Designing a minibinder for a DUF5753 protein

A tryptophan flanked by arginines marks the binding site on this target, a DUF5753 domain-containing protein from Streptosporangiaceae. Its broad ring offers a nonpolar surface amid positive charges, while a neighboring helical stretch adds a tyrosine and some glutamates.

The target sequence is: MAVLHPRRVAWEGARIFVVAAKSDAYPWLSENVGHYLGIMYQLQLSETRLRLQAETGAAAAETAYEEVGAWRARLDDLLDTHPGTASILTQLITETTARLP

The starting design is a helical minibinder of 86 residues: MSRKEALELFLELVEPIDEAKKRTKGELPDEIEELDEARESFLEFLENADDLDDDEFEDKFYDHYDKLWDAHMELRRAAKRAKKKQ

Predicted complex (target, then binder):
Amino acid sequence: MAVLHPRRVAWEGARIFVVAAKSDAYPWLSENVGHYLGIMYQLQLSETRLRLQAETGAAAAETAYEEVGAWRARLDDLLDTHPGTASILTQLITETTARLP
Amino acid sequence: MSRKEALELFLELVEPIDEAKKRTKGELPDEIEELDEARESFLEFLENADDLDDDEFEDKFYDHYDKLWDAHMELRRAAKRAKKKQ
């Protein structure tokens, strides 16, 4: 599987992490984020889940939009610092997507 | 990245941006100006990018997409700050 453009990886990763944070894929994603990316990202994903769970309706949609932007910035930073992570993130995106309805 | 995919991603931002601008009720002119400039620049890029190869197009697409997204988020943050001070 070819590695996507790094900025596409950051955006797609951000979107999928936020979608998955409230989904049945969360436990799998949380463990693999912790394993491959590290505990700090795992904790940030749990915070995303908690923020999304605290809201309903229009407020939840706004929170999700904000969390996508925050994750994009984190993943941009990660890819700038450790470009080799792009393949790992692409794999996580693919596997997480397969676990969503 | 196809031109169709790029246009679809751009269009997905139209309603959220219009909603955010409507909520300001004419306040925050500097933030709105920056947002409008980013949107206009992005649209101009999309209309005039036919000569770029796929890699060059995708690089420039994300330069514009990131800028528009960030300007939109800054408007929303500024609007929250303004309401909090009232």

None of these binders has been made or tested, so structures and outcomes alike are predictions.

The binder meets the site mainly with its third helix. Its Tyr62, Tyr65, Asp66 and Trp69 gather around the target's Trp11. Its aspartates pair with the target's Arg7 and Arg72, and farther along, its Arg76 and Lys80 pair with the target's Glu62 and Glu66. Each candidate is built from, and compared with, the best design so far, called the template.

1. Computed for D63N: essentially unaltered binding to the target. Asp63, on the binder's third helix, forms a salt bridge with the target's Arg7. Asparagine is similar in shape but uncharged, and it hydrogen bonds to the same arginine, which seems an adequate substitute. The starting design remains the template.

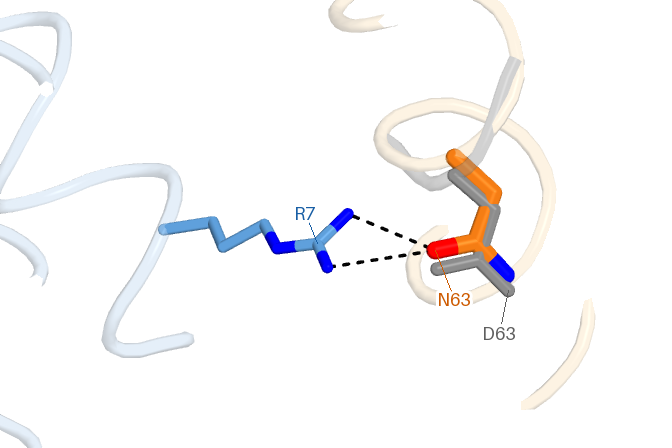
D63N is shown beside the target's Arg7, with the old side chain in gray, the new one in orange and the target residue in blue. Here and below, any dashes link polar atoms that lie close in one sampled model; the discussion ignores those that don't recur across predictions.

2. Assessed for binding to the target, R23K/R76L is predicted to hold about as strongly as the template. The binder's Arg23, on the first helix, and Arg76, on the third, both give up salt bridges to the target's Glu62. Lys23 finds no lasting partner, while Leu76 rests against the target's Tyr65. Elsewhere, binder Asp59 switches from target His5 to Arg7, and binder Asp70 lets go of target Arg72. The gains may offset the losses, and neither edit is kept.

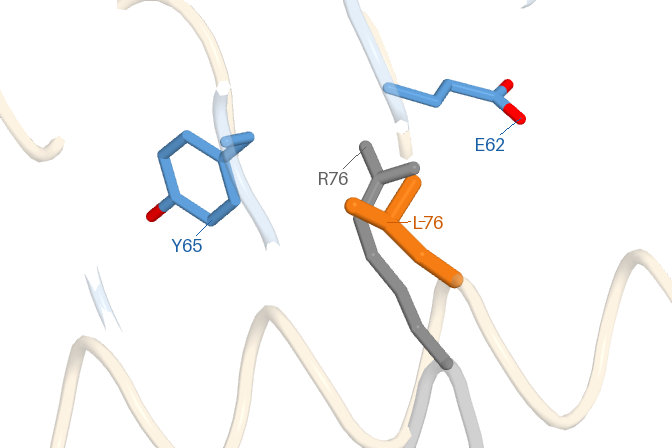
R76L is shown with the target's Glu62 and Tyr65.

3. With P16E/Y62Q included, the binder is expected to fall far short of the template. Pro16, on the binder's first helix, only grazes the target's Tyr65, but binder Tyr62 lies against the target's Arg7, Arg8 and Trp11 and makes a backbone hydrogen bond to Arg7. The candidate cannot be placed reliably on the target, so its contacts are unknown. Losing the aromatic ring is a plausible cause, though the edits cannot be separated. Both are dropped.

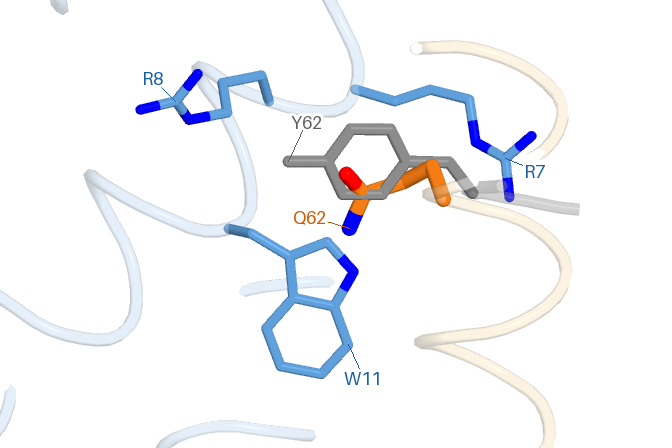
Y62Q is shown with the target's Arg7, Arg8 and Trp11.

4. The W69F candidate is predicted to keep roughly the template's affinity. Trp69, on the binder's third helix, spans the target's Trp11, Tyr65, Val68 and Gly69. The smaller phenylalanine reaches only Trp11 and Gly69, which suggests that tryptophan's full bulk is dispensable here. The template stays as it is.

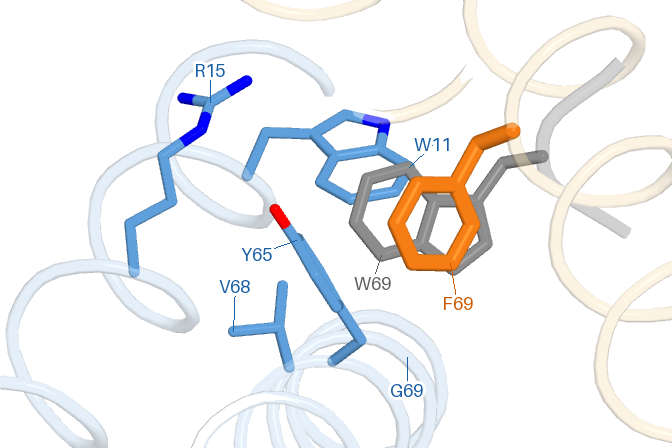
W69F is shown among the target's Trp11, Arg15, Tyr65, Val68 and Gly69.

5. The modelled outcome of E5Y/E58D/Y62V is a less stable complex. In the template, first-helix Glu5 pairs with the target's Arg8, and third-helix Glu58 leans on the target's His5. The edits remove the first charge, shorten the second side chain and replace the binder's Tyr62 ring with a small branched group that suits helices poorly. No trustworthy bound arrangement emerges, and any of these changes could contribute. None is kept.

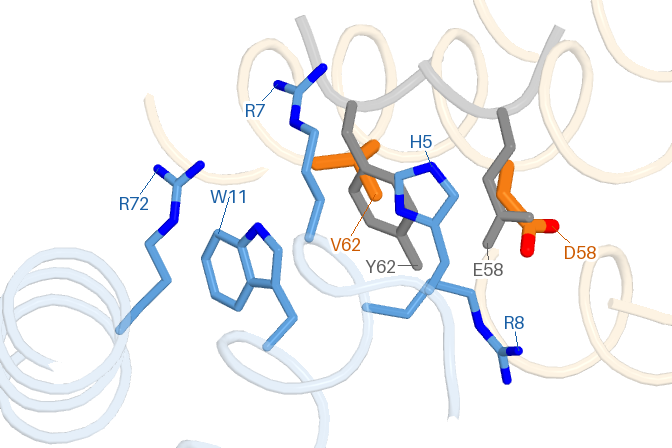
Y62V and E58D are shown with the target's His5, Arg7, Arg8, Trp11 and Arg72.

6. Computed for H72Y: binding much like the template's. His72, on the binder's third helix, has no persistent target contact, and tyrosine merely brushes the target's Tyr65. Binder Arg76 gains a salt bridge to target Glu66, while other contacts lapse, including that of binder Asp66 to target Arg72. The larger ring appears to add little and is not adopted.

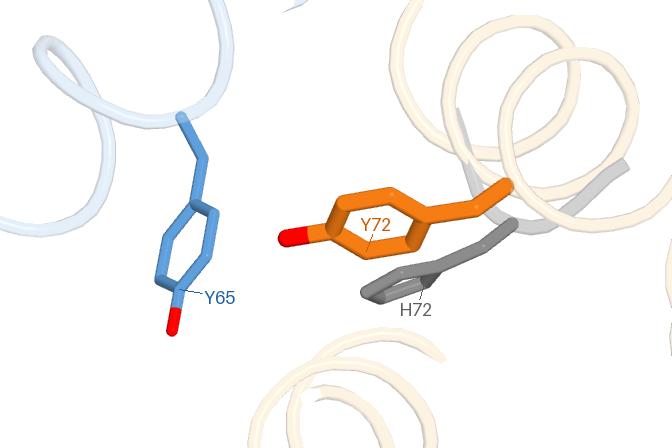
H72Y is shown beside the target's Tyr65.

7. When its binding is assessed, E33Q/D66E/M73V is predicted to hold the target more strongly than the template does. Binder position 33, on the second helix, stays clear of the target. On the third helix, Glu66 keeps the aspartate's salt bridges to target Arg7 and Arg72 and still lies against Trp11, though without the hydrogen bond. Val73 retains methionine's contact with target Tyr65 but not with target Glu66. Among other shifts, binder Asp59 moves from target His5 to Arg7, and binder Trp69 hydrogen bonds to the backbone of target Tyr65. The longer glutamate may let the helix settle differently, but no single edit can be credited. This candidate becomes the template.

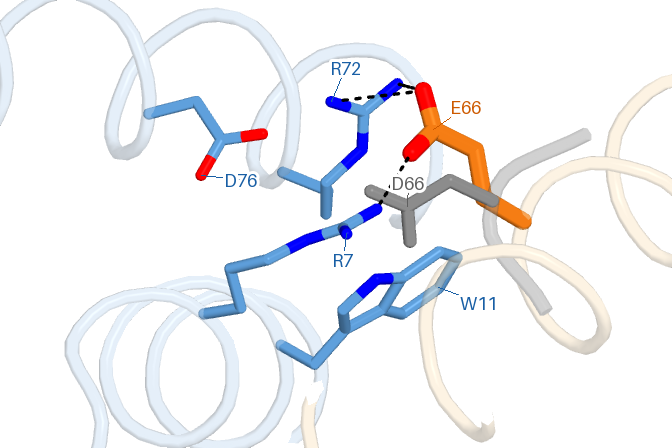
D66E is shown with the target's Arg7, Trp11, Arg72 and Asp76.

8. The W69F/R76I candidate is predicted to gain a great deal of affinity. Binder Phe69 loses tryptophan's hydrogen bond but still nestles against the target's Trp11, Tyr65 and Val68. Binder Ile76 trades the salt bridge with target Glu62 for close contact across Glu62, Tyr65 and Glu66. Even glutamates have nonpolar stems, and isoleucine may cover this patch better than the earlier leucine, which reached only the tyrosine. W69F alone made little difference, hinting at a role for Ile76, but that was on another template and the edits may cooperate. Both are carried forward.

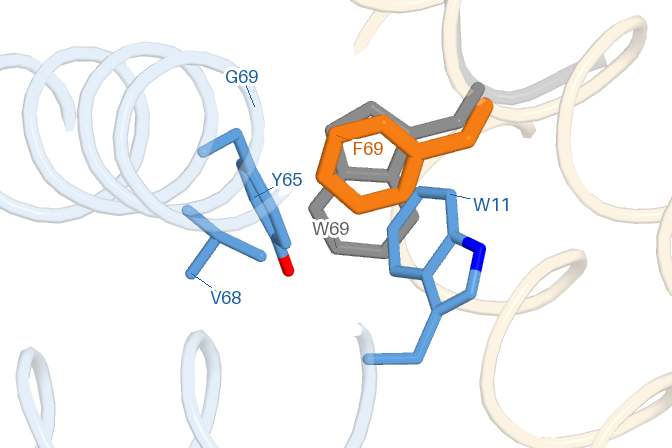
W69F is shown with the target's Trp11, Tyr65, Val68 and Gly69.

9. The predicted outcome of Y62H is a destabilized complex. Histidine preserves the binder's contacts with target Arg7 and Arg8 but no longer reaches Trp11, and binder Arg77 loses a salt bridge to target Glu66. This lone edit shows that the tyrosine matters, probably because its larger ring spans both the arginines and the tryptophan. The template keeps Tyr62.

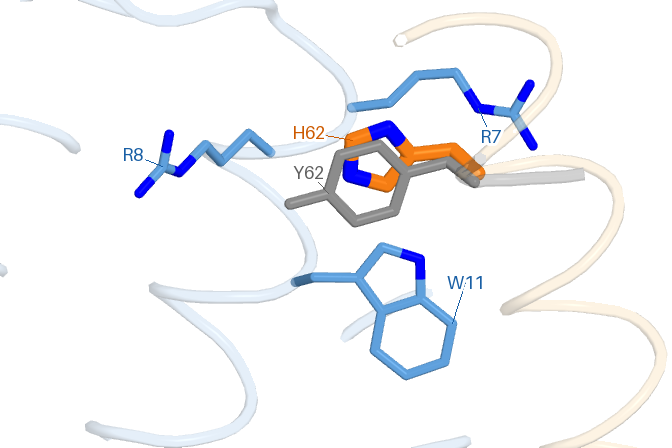
Y62H is shown with the target's Arg7, Arg8 and Trp11.

10. Computed for E58I/Y65W: much weaker binding. Both third-helix positions keep their partners, with Ile58 against target His5 and Trp65 against target Trp11. Nearby, binder Tyr62 loses its backbone hydrogen bond to target Arg7, and binder Glu66 loses its salt bridge to target Arg72 while gaining a hydrogen bond to Trp11. The bulkier ring may displace its neighbors, though the contacts do not fully explain so large a drop. The edits are discarded.

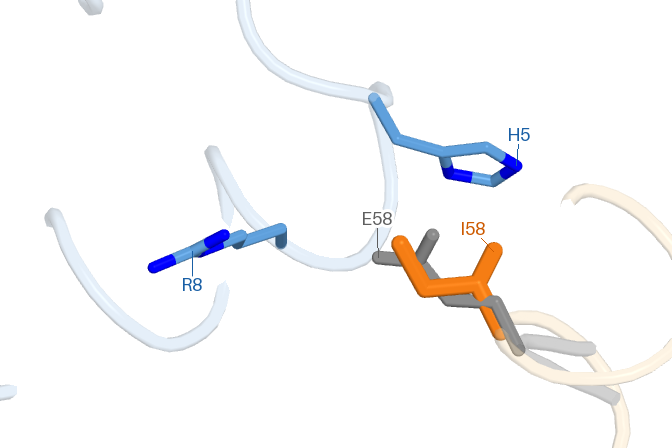
E58I is shown with the target's His5 and Arg8.

11. As long as it carries P16V/R77E/K80M, the binder is expected to underperform the template by a wide margin. Val16 touches the target's Tyr65, as proline does. Late in the binder's third helix, however, Arg77 and Lys80 both lose salt bridges to the target's Glu66. Glu77 now sets a negative charge beside it, and Met80 hardly reaches it. Binder Val73 and Ile76 also slip off target Tyr65. Turning attraction into repulsion is the likely problem, and the template stands.

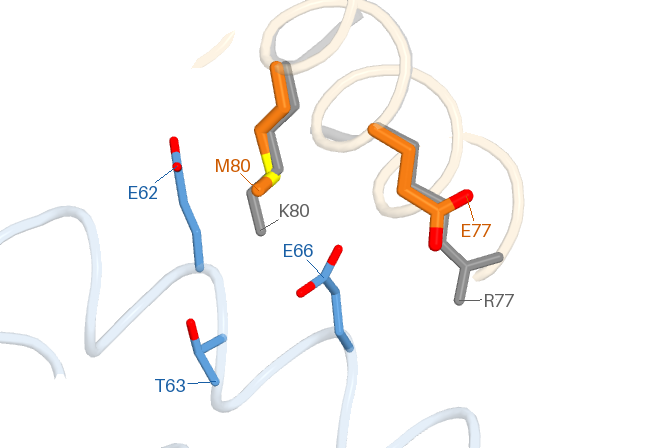
K80M and R77E are shown with the target's Glu62, Thr63 and Glu66.

12. The M1P/Y62I/H72Y candidate is predicted to lose affinity. The binder's first residue skims target Arg8 either way, and Tyr72 meets target Tyr65 as His72 now does. Binder Ile62, though, holds only the target's Arg7, giving up Arg8, Trp11 and the backbone hydrogen bond. Binder Glu5 also parts from target Arg8. New hydrogen bonds elsewhere apparently fail to compensate. The result fits a need for tyrosine at binder position 62, and no edit is retained.

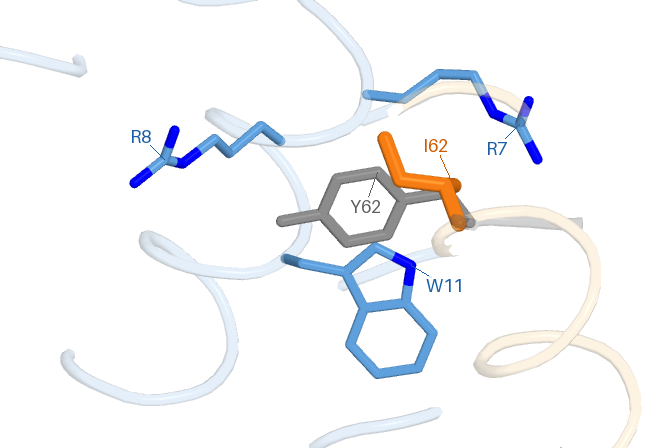
Y62I is shown with the target's Arg7, Arg8 and Trp11.

13. The computed outcome of Y62Q/H72I is a far less stable complex. Binder Ile72 takes over histidine's contact with target Tyr65. Binder Gln62 stays against target Arg7 and Arg8 and hydrogen bonds to the latter, but loses Trp11 and the backbone bond to Arg7. The salt bridge from binder Glu5 disappears again. H72I may share the blame, yet histidine, isoleucine and glutamine at position 62 all miss the target's tryptophan. The template is unchanged.

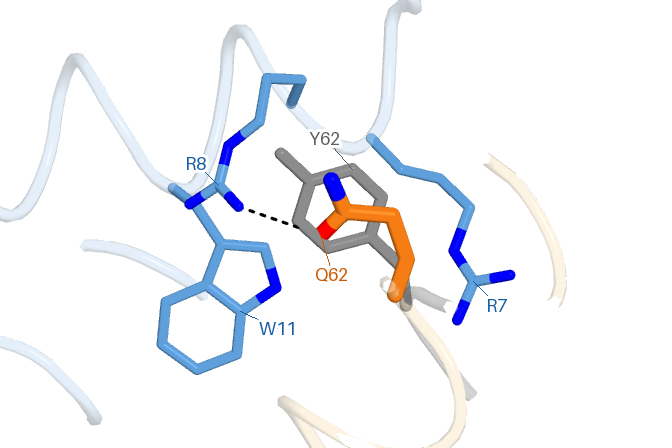
Y62Q is shown beside the target's Arg7, Arg8 and Trp11.

14. Assessed against the target, R39Q is predicted to bind more strongly than the template. Neither arginine nor glutamine at this second-helix position makes lasting contact with the target. Elsewhere, binder Glu12 gains a salt bridge to target Arg15, and binder Arg77 settles against target Glu66. The effect seems indirect, perhaps because a less positive binder suits an arginine-rich site. This candidate becomes the template.

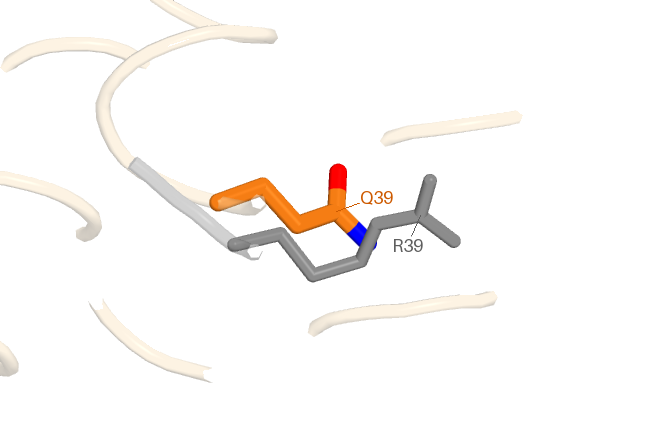
R39Q is shown with no target residue near enough to draw.

15. With M1I/I17V/A38S included, the binder is expected to bind less well than the template. Ile1, at the start of the chain, adds a glancing touch on target Arg8, while positions 17 and 38, in the first and second helices, remain off the interface. The contacts that arrived with R39Q vanish. A smaller valine or a more polar serine might unsettle the binder's own fold, and the edits are set aside.

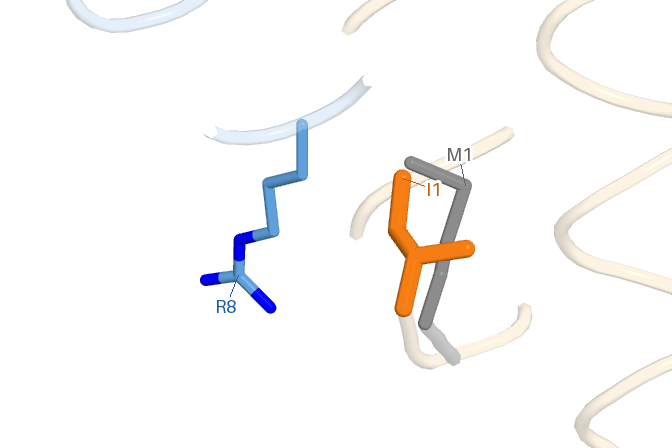
M1I is shown with the target's Arg8.

16. The M1I/K25G candidate is predicted to keep about the same affinity. Ile1 again grazes target Arg8, and binder loop position 25 has no stable target contact as lysine or glycine. Binder Leu13 picks up a contact with target Tyr65, to no clear benefit. M1I looks tolerable here, which points toward I17V or A38S in the previous loss. The template is retained.

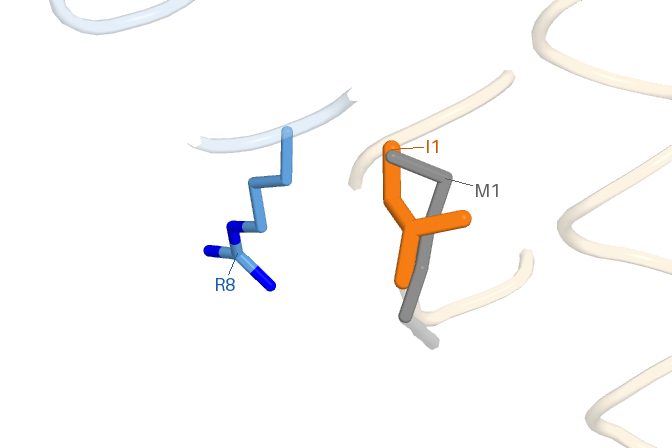
M1I is shown next to the target's Arg8.

17. The modelled outcome of F10L is a less stable complex. Neither side chain at this first-helix position engages the target steadily, so the contacts offer no explanation. The phenylalanine may help brace the binder's helices, and it stays in place.

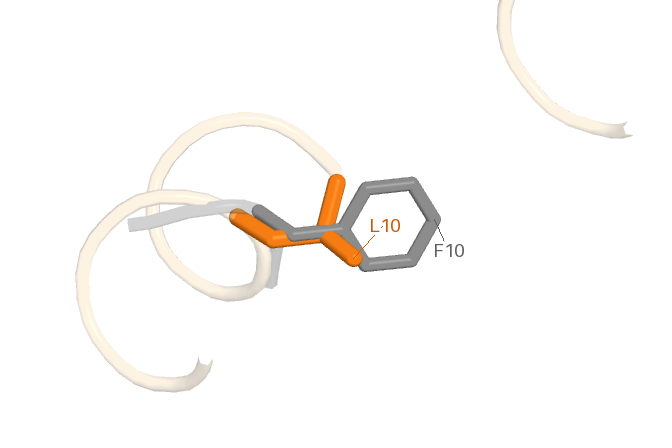
F10L is shown with no target residue close enough to appear.

The best design overall is candidate 14, which carries E33Q/R39Q/D66E/W69F/M73V/R76I and is predicted to bind far better than the starting design, with a confidently modelled interface.

Its sequence is: MSRKEALELFLELVEPIDEAKKRTKGELPDEIQELDEAQESFLEFLENADDLDDDEFEDKFYDHYEKLFDAHVELIRAAKRAKKKQ

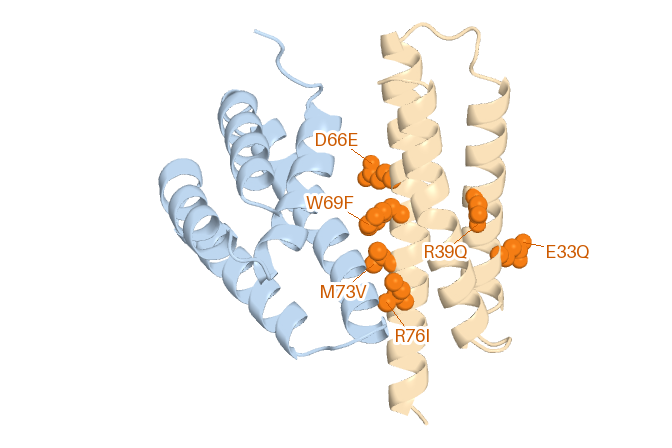
The whole final complex is shown with the target in pale blue, the binder in pale orange and the side chains that differ from the start as orange spheres.

For this target, the predictions favor a binder helix that surrounds the target's Trp11 with aromatic rings. Tyrosine at binder position 62 is the best supported choice, joined by tyrosine at 65 and a ring at 69, where phenylalanine is enough. Beside them, an acidic side chain at binder position 66 pairs with the target's Arg7 and Arg72, while position 63 can be acidic or simply polar. Farther along, the favored design sets compact nonpolar side chains at 73 and 76 against the target's Tyr65 and keeps positive charges at 77 and 80 near the target's Glu66. The binder's first-helix Glu5 and Glu12 complement the target's Arg8 and Arg15.

The predictions argue against replacing the binder's Tyr62, combining isoleucine at 58 with tryptophan at 65, or removing and reversing the positive charges that face the target's Glu66. They also favor care away from the interface, where the binder fares better with glutamine at 39 and with Phe10 left intact.